# Fv variants against 3-hydroxyacyl-ACP dehydratase (Lentisphaerota)

Target, 3-hydroxyacyl-ACP dehydratase from an unclassified Lentisphaerota: MSDSFLRNALRQRLRAIAIADDRRSGSLSITFDRAFPGFDGHFAEQSIVPGLCFIQLAVILAEEIRSQPTRLAEIIRLKSLKPIQPEESVNLALTRRNGRWQAVTTTPAGETVCQLLFTVKDA

Starting Fv (VH and VL), the first reference: VH: EVQLVESGAEVKKPGASVKVSCKASGYTGTNSIITWVRQAPGQGLEWMGWIDPNSGITNYAQRLQGRVTMTTDTSTSTAYMELRSLRSDDTAVYYCARTAVFPFISTKNYKYPWGQGTLVTVSS VL: DIQMTQSPSSLSASVGDRVTITCRASQSIWFLLNWYQQKPGKAPKLLISAADSLQSGVPSRFSGSGSGTDFTLTISSLQPDDFATYYCQQAYDGKYTFGQGTKLEIK

Here is the predicted structure of the unmutated complex.
């Protein structure tokens, strides 16, 4: 699946986008319904949301905060802590710090799903 | 401006229950939870749990699991914390606080107040 | 549960001193740590979120640092208003446990 196709599929599912007044942080929610195309390509095993989905969500939110076309430049750190299955929701929060972006993805109960430290560039 | 006003002080016997209320005035936040924290005399802060008033999802401290229930009444903008099977070591000031859903998101406005505290005394 | 241990438990200092308070988590909490100030008879006040993000209205003499398990709150030049008890709080696992507190007293 191409980045453009995945990115569009994620954008269509976003909920509750919020950007802080200082435009250095923001949050969003998303539910991964069974029709989410990111579940394609999982063999025989249980479907889970691929880790790259959380990267793309973070870049999308960074684009919203920056109000400029935005692409991933570098992944400095990615840690996946909890798998997410179809019909599950996550919250993602993002903050910019020292020229880098820090993202935390959590369950609705506050359990950490994914930690991401990355940089972006103009698209 | 948001304020949280808690119910008045209470004196209880061991084995009883207490229900502390926390009423918000000027409430506007949809990205916040209500957190309950207690402090025994001369002791530190103890996180008790929180409730998301929009979803009803709760998270409780492990040592209080089974004795505590947190609820909200959206029609009155009031949160409640009920602690059951009281013991003398439950004597404390009980605070409610409005906190951000994501504790590292910017808090550049005054939307995250604490209540004034409710003294609950448990004695025979 | 994640345990938060502060050091020292108390200290005495003079106006103008530089003060450092440390907080250690029992496991990595990344940068998801808050610092609170509490004066006698009052509710706690959030000073710093996310290890180093100063809250609105908090004087710039306060700063925070650290990540992982070891965190530091620094007051660069103590003022009379700074004598209080300080608490760290982890915000990593949805259970927001506090350290035991550090009481800062006037010398």
């Amino acid at each position: 699946m191409s980045d453009s196709f995945l990115r569009n599929a994620l954008r269509q599912r976003l909920r509750a986008i919020a950007i802080a007044d200082d435009r250095r942080s923001g949050s969003l929610s998303i539910t991964f319904d069974r029709a989410f195309p990111g579940f394609d390509g999982h063999f025989a095993e249980q479907s889970i949301v691929p880790g790259l989905c959380f990267i793309q969500l973070a870049v999308i939110l960074a684009e919203e905060i920056r109000s400029q076309p935005t692409r991933l430049a570098e992944i400095i750190r990615l840690k996946s802590l909890k798998p997410i299955q179809p019909e599950e929701s996550v919250n993602l929060a993002l903050t910019r710090r020292n020229g880098r972006w820090q993202a935390v993805t959590t369950t609705p109960a506050g359990e950490t799903v994914c930690q991401l430290l990355f940089t972006v560039k103009d698209a | 401006e948001v304020q949280l006003v808690e119910s008045g002080a209470e004196v209880k016997k061991p084995g009883a229950s207490v229900k502390v209320s926390c009423k918000a005035s000027g409430y506007t936040g949809t990205n916040s939870i209500i957190t309950w924290v207690r402090q025994a005399p001369g002791q530190g802060l103890e996180w008790m749990g929180w409730i998301d008033p929009n979803s009803g999802i709760t998270n409780y401290a492990q040592r209080l699991q089974g004795r505590v229930t947190m609820t909200t009444d959206t029609s009155t903008s009031t949160a409640y914390m009920e602690l059951r099977s009281l013991r003398s070591d439950d004597t404390a000031v009980y605070y409610c606080a409005r906190t951000a859903v994501f504790p590292f998101i910017s808090t550049k406005n005054y939307k995250y107040p604490w209540g004034q505290g409710t003294l609950v005394t448990v004695s025979s | 549960d994640i345990q938060m241990t502060q050091s020292p438990s108390s200290l005495s200092a003079s106006v103008g001193d530089r003060v450092t308070i440390t907080c250690r988590a029992s496991q990595s909490i990344w940068f998801l740590l808050n610092w609170y100030q509490q004066k006698p008879g009052k509710a706690p006040k959030l000073l710093i979120s996310a290890a180093d993000s100063l809250q609105s209205g908090v004087p710039s003499r306060f700063s925070g640092s650290g990540s992982g398990t070891d965190f530091t709150l620094t007051i660069s030049s103590l003022q009379p208003d700074d004598f209080a008890t300080y608490y760290c709080q982890q915000a990593y696992d949805g259970k927001y446990t506090f350290g035991q507190g550090t009481k800062l007293e006037i010398k």

Everything below is computed, not measured: the structures are models, and the outcomes are predictions of binding taken from how a model rates each interface. Residues are numbered sequentially along each chain.

## VL D93N

Replacing D93 in CDR-L3 with asparagine ranks better than the starting design, so this variant becomes the reference. The contacts say little about why. D93 only grazes target G110, and N93 does the same. The substitution removes a negative charge while keeping the size almost unchanged, and target E111 is the next residue along from G110. Less repulsion there is a possible reason, but the modelled contacts don't confirm it.

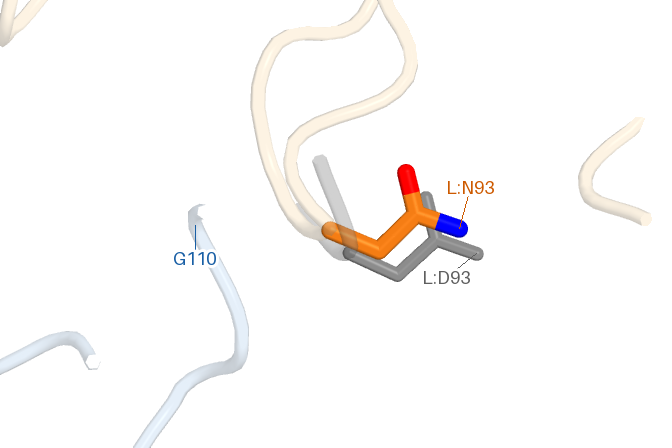
VL D93N in close-up, with the old side chain in gray, the new one in orange and target G110 in blue. In every panel, a dashed line is a polar contact in that particular model; the text counts only contacts that most of the models share.

## VH F104G

Taking the side chain off F104, in CDR-H3, is expected to hurt: the variant scores below the reference, which stays in place. In the reference model F104 has no lasting contact with the target, and neither does G104. The contacts therefore don't explain the loss. Glycine gives up a large aromatic group and makes the loop more flexible, which may matter to the shape of CDR-H3 itself.

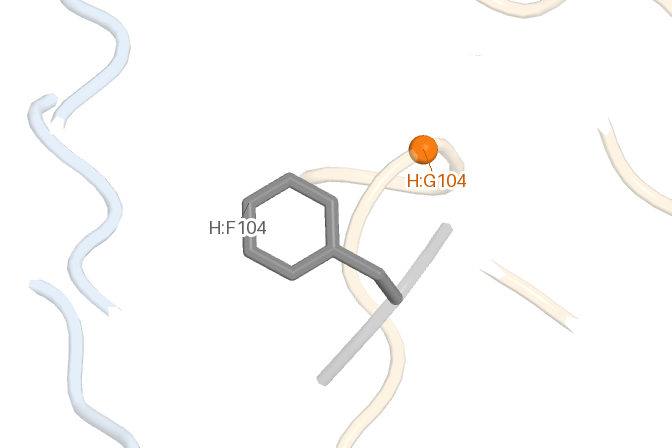
VH F104G, with the old binder laid onto the new pose; no target residue is close enough to be drawn.

## VL G94D

G94 sits beside N93 in CDR-L3, and putting aspartate there sends computed binding down by a large margin. The reference is kept. In it, G94 pairs backbone to backbone with target G110 through a hydrogen bond. For the variant, the model finds no placement it trusts, so there are no new contacts to read. The added side chain, the added charge or both could be disturbing this close backbone pairing; this variant alone can't say which.

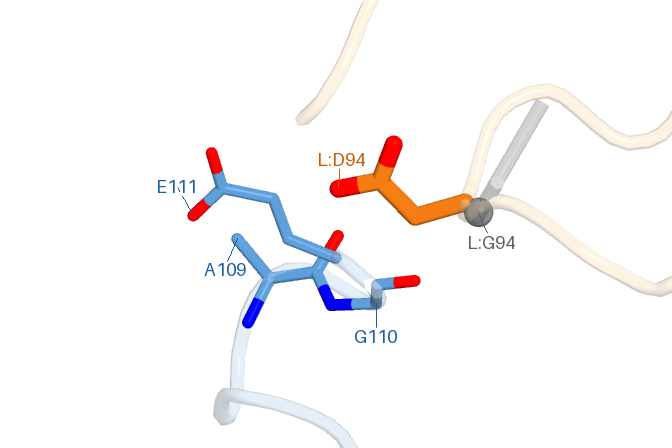
VL G94D laid onto the earlier design's pose, with target A109, G110 and E111.

## VL G94I

Isoleucine at the same position also ranks far worse, and the reference doesn't change. Again the backbone hydrogen bond between G94 and target G110 is the contact at stake, and again the variant has no reliable modelled pose. Isoleucine carries no charge, so charge can't be the whole story. What D94 and I94 share is a side chain where glycine has none, which suggests that this spot has little room for one.

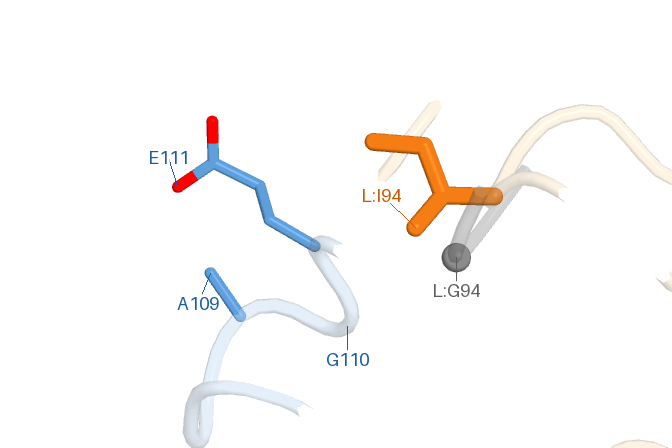
VL G94I in close-up, with target A109, G110 and E111.

## VL W30Y and L32Q

This variant changes two CDR-L1 residues together, and it underperforms in silico by a wide margin, leaving the reference as it was. In the reference, W30 lies against target Q102, V104, Q115 and L116, while L32 rests on V104. Neither Y30 nor Q32 can be placed with confidence. Tyrosine is still aromatic but smaller than tryptophan, and glutamine swaps a greasy side chain for a polar one. A poorer fit to the nonpolar V104 and L116 would be consistent with the result, though the pair can't be split into separate effects.

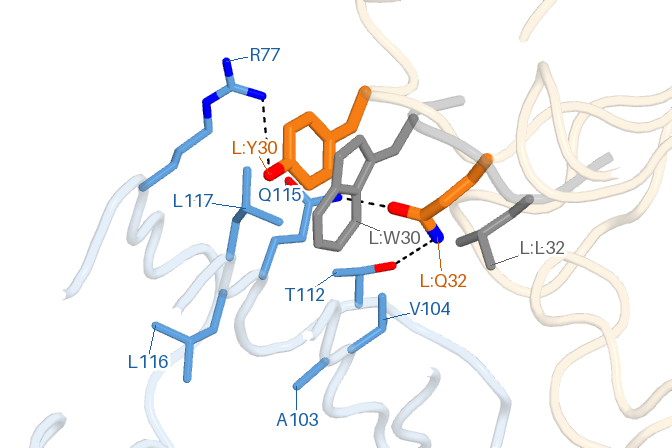
VL W30Y and L32Q in close-up, with target R77, A103, V104, T112, Q115, L116 and L117.

## VL F31R and D52E

Here one substitution falls in CDR-L1 and the other in CDR-L2, and together they are expected to hurt badly. The reference stands. F31 packs against target Q102 and V104, and D52 forms a salt bridge with target R97. With both changed, the model loses confidence in the pose. E52 keeps the negative charge on a longer side chain, whereas R31 replaces an aromatic ring with a positive charge in a region that already holds the target's R97. That makes F31R the more drastic change chemically, but the variant doesn't show which substitution does the damage.

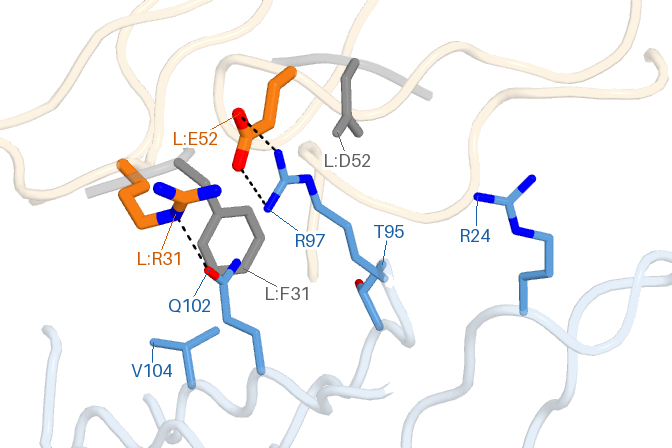
VL F31R and D52E in close-up, with target R24, T95, R97, Q102 and V104.

## VH N59D

Computed binding drops sharply when N59, in CDR-H2, becomes aspartate, and the reference is retained. The N59 side chain makes a hydrogen bond to the backbone of target A109. D59 has no dependable pose, so the fate of that bond is unknown. Asparagine and aspartate are nearly the same size, so the new negative charge is the likelier culprit.

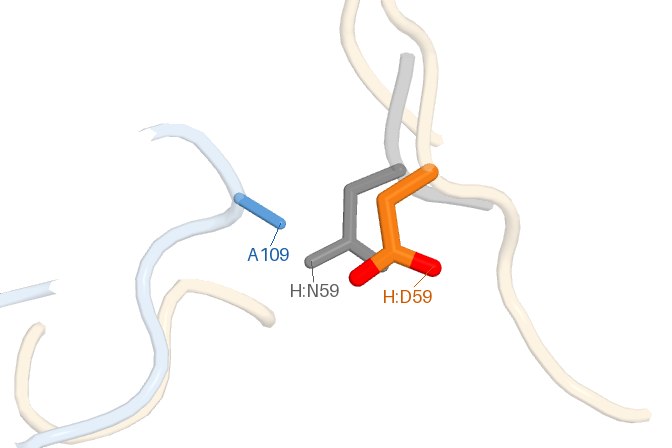
VH N59D laid onto the earlier design's pose, with target A109.

## VH K108E

Reversing the charge at K108, late in CDR-H3, leaves the score about level with the reference, which is not replaced. K108 only brushes target D21. E108 engages it more closely, lying against it and making a side-chain hydrogen bond to its backbone, but this also brings two negative charges near each other. Elsewhere, VH I105 loses its packing on target A93. A plausible reading is that the new hydrogen bond and the like charges roughly cancel.

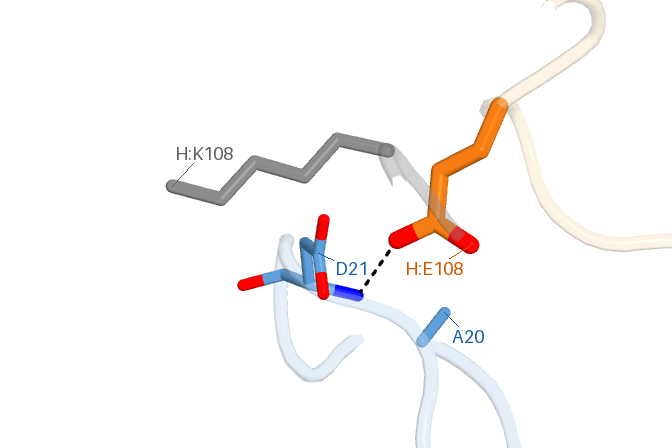
VH K108E, with the old binder laid onto the new pose, and target A20 and D21.

## VL Y92H

With histidine in place of Y92 in CDR-L3, the prediction hardly moves, and the reference carries on unchanged. Y92 makes a backbone hydrogen bond to target T112 and a side-chain one to Q115. H92 gives up both and keeps only a light touch on Q115. Meanwhile its neighbor N93 gains a side-chain hydrogen bond to the backbone of T112, which may make up for part of what is lost.

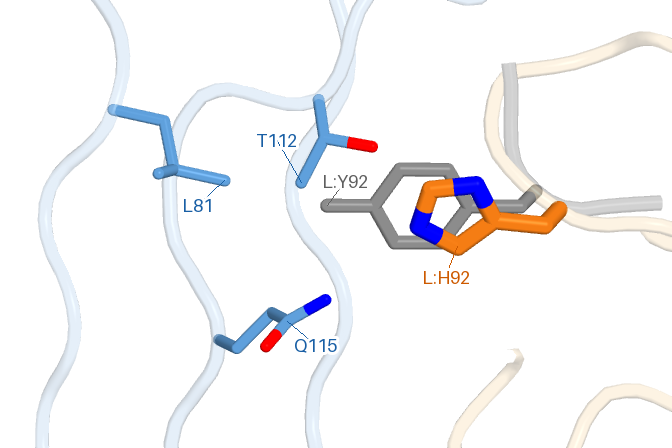
VL Y92H in close-up, with target L81, T112 and Q115.

## VL A51V and S53R

These two CDR-L2 substitutions, made together, outperform the reference in silico by a large margin, and the variant becomes the new reference. A51 has no lasting target contact, and V51 merely grazes R97. S53 starts with a hydrogen bond to target R24. R53 reaches more of the target: it packs along R24 and makes side-chain hydrogen bonds to T95 and to the backbone of R96. It does so despite sitting near two like charges, R24 and R97.

CDR-H3 also resettles. F104 now packs on target S25, and I105 on A18 and A20, while F102 lets go of S27, N91 and L92. Most of the new VL contacts belong to R53, and its long, polar side chain is a reasonable explanation for them. Still, A51V is never tried alone, so the gain belongs to the pair.

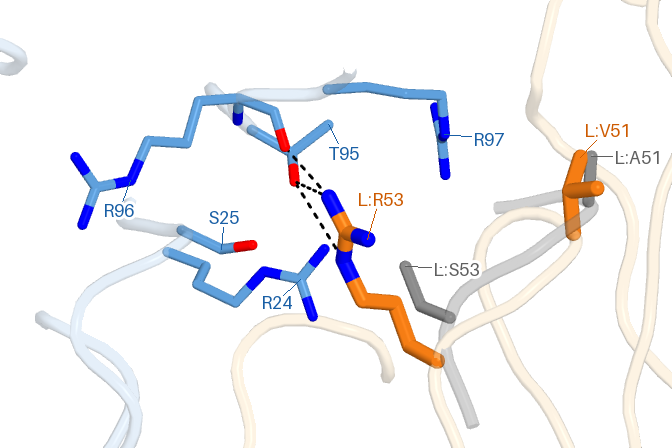
VL A51V and S53R in close-up, with target R24, S25, T95, R96 and R97.

## VL F31N

On its own, F31N ranks far worse, and the reference stays. In the current model F31 packs against target T95 and Q102. N31 has no trustworthy pose. A small polar side chain can't cover the surface that an aromatic ring does, which probably accounts for the loss. Because nothing else changes here, this variant ties the predicted harm to position 31 directly.

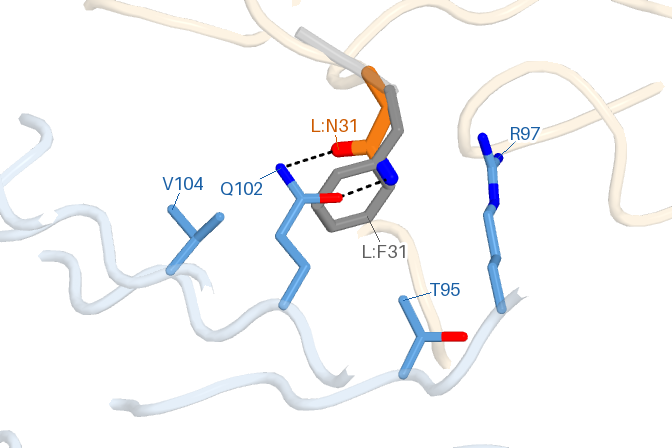
VL F31N in close-up, with target T95, R97, Q102 and V104.

## VH I105P with VL N93D

One substitution here is in CDR-H3, and the other returns VL position 93 to its starting aspartate. The combination scores far below the reference, which is kept. I105 packs on target A18, A20, G26 and S27; P105 holds on to the two alanines only. N93 has side-chain hydrogen bonds to both the backbone and the side chain of T112, and D93 loses them, just skimming G110. Y92 regains its hydrogen bonds to T112 and Q115, but F104 no longer packs on T95. Both sites lose contacts, so the blame can't be divided.

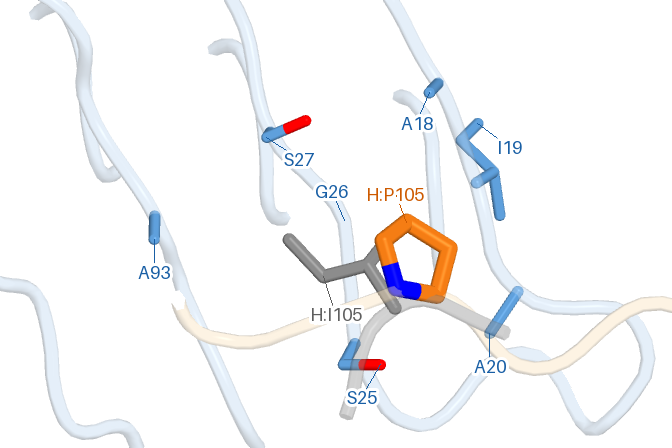
VH I105P in close-up, with target A18, I19, A20, S25, G26, S27 and A93.

## VH F104V

Valine at position 104 is expected to cost a great deal of binding, so the reference remains. Since the CDR-L2 changes, F104 packs on target S25, A93 and T95. V104 keeps none of that packing, though its backbone forms a hydrogen bond to S25. I105 also loses S27, and VL N93 loses its bond to the T112 side chain. Valine is greasy but much smaller than phenylalanine, so lost bulk is the likely problem.

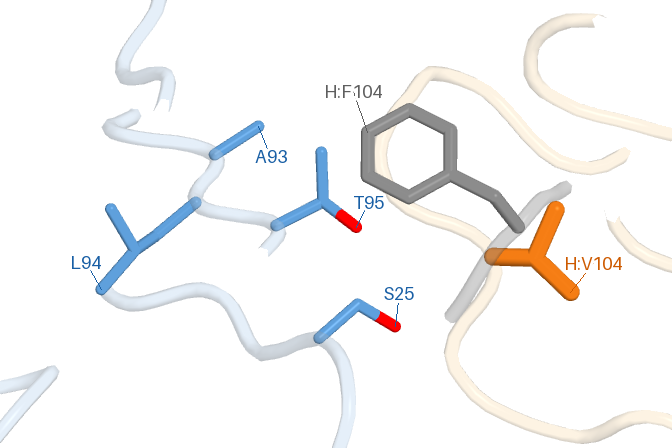
VH F104V in close-up, with target S25, A93, L94 and T95.

## VH G29S and A100Y

This variant pairs a CDR-H1 substitution with one in CDR-H3, and computed binding goes down steeply. The reference is unchanged. Neither G29 nor A100 has a lasting target contact. S29 doesn't gain one, but Y100 makes a hydrogen bond to target S27. VL W30 and F31 also pick up packing on V104, while I105 drops A18. On balance the contacts look no poorer, so they don't explain the result. The large tyrosine might strain CDR-H3, but that is a guess.

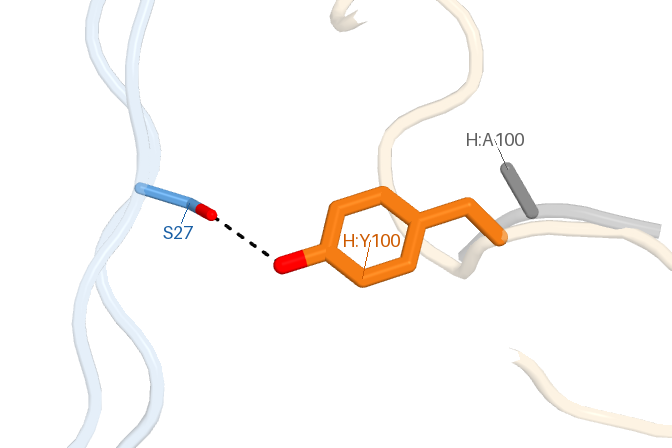
VH A100Y in close-up, with target S27.

## VH I105G

Glycine in place of I105 ranks much worse than the reference, which holds. The isoleucine's packing on target A18, A20, G26 and S27 disappears, leaving a faint touch on S25. The effects spread: I57 loses P108, and F104 loses S25 and T95. The simplest inference is that a greasy side chain is needed here to fill the space against these small residues.

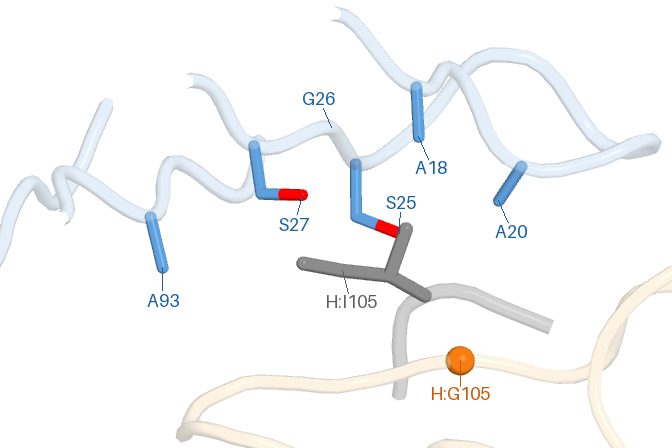
VH I105G in close-up, with target A18, A20, S25, G26, S27 and A93.

## Final design

The overall best is the A51V and S53R variant, which also carries D93N. It ranks far above the starting design, and its interface is modelled with confidence.

Final Fv (VH and VL): VH: EVQLVESGAEVKKPGASVKVSCKASGYTGTNSIITWVRQAPGQGLEWMGWIDPNSGITNYAQRLQGRVTMTTDTSTSTAYMELRSLRSDDTAVYYCARTAVFPFISTKNYKYPWGQGTLVTVSS VL: DIQMTQSPSSLSASVGDRVTITCRASQSIWFLLNWYQQKPGKAPKLLISAVDRLQSGVPSRFSGSGSGTDFTLTISSLQPDDFATYYCQQAYNGKYTFGQGTKLEIK

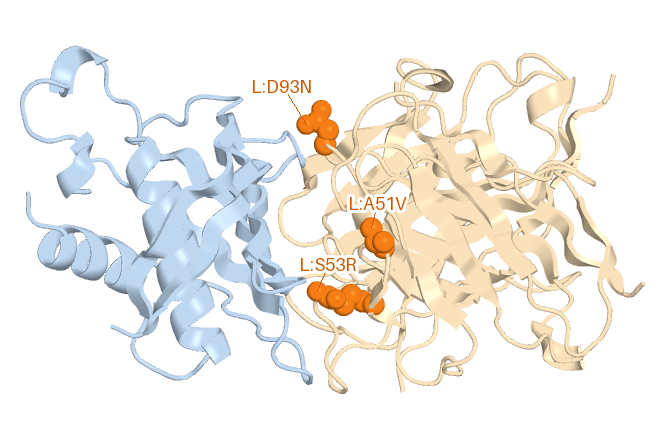
The whole final complex, with the target in pale blue, the binder in pale orange and the side chains that differ from the start as orange spheres.

## What this target wants from a binder

The predictions favor a greasy CDR-H3 tip. I105 suits the small residues A18, A20, G26 and S27, and glycine there is predicted to be very costly. Proline also fares badly, though only in company with N93D. F104 should stay large and aromatic, since both glycine and valine lose ground. At 108, near D21, lysine and glutamate come out about even.

In VL, F31 should stay aromatic. W30 and L32 appear to want their nonpolar bulk, but they are only tested together. Near the target's arginines, D52 offers a matching salt bridge to R97, while R53 works by hydrogen bonding in spite of its like charge; its benefit is shared with V51.

Around the 109–112 loop, the predictions favor precise polar contacts: an uncharged asparagine at VH 59, asparagine over aspartate at VL 93, and a bare glycine at VL 94. Position 92 accepts tyrosine or histidine. The things to avoid are side chains at VL 94, a negative charge at VH 59, and shrinking the greasy residues of CDR-H3.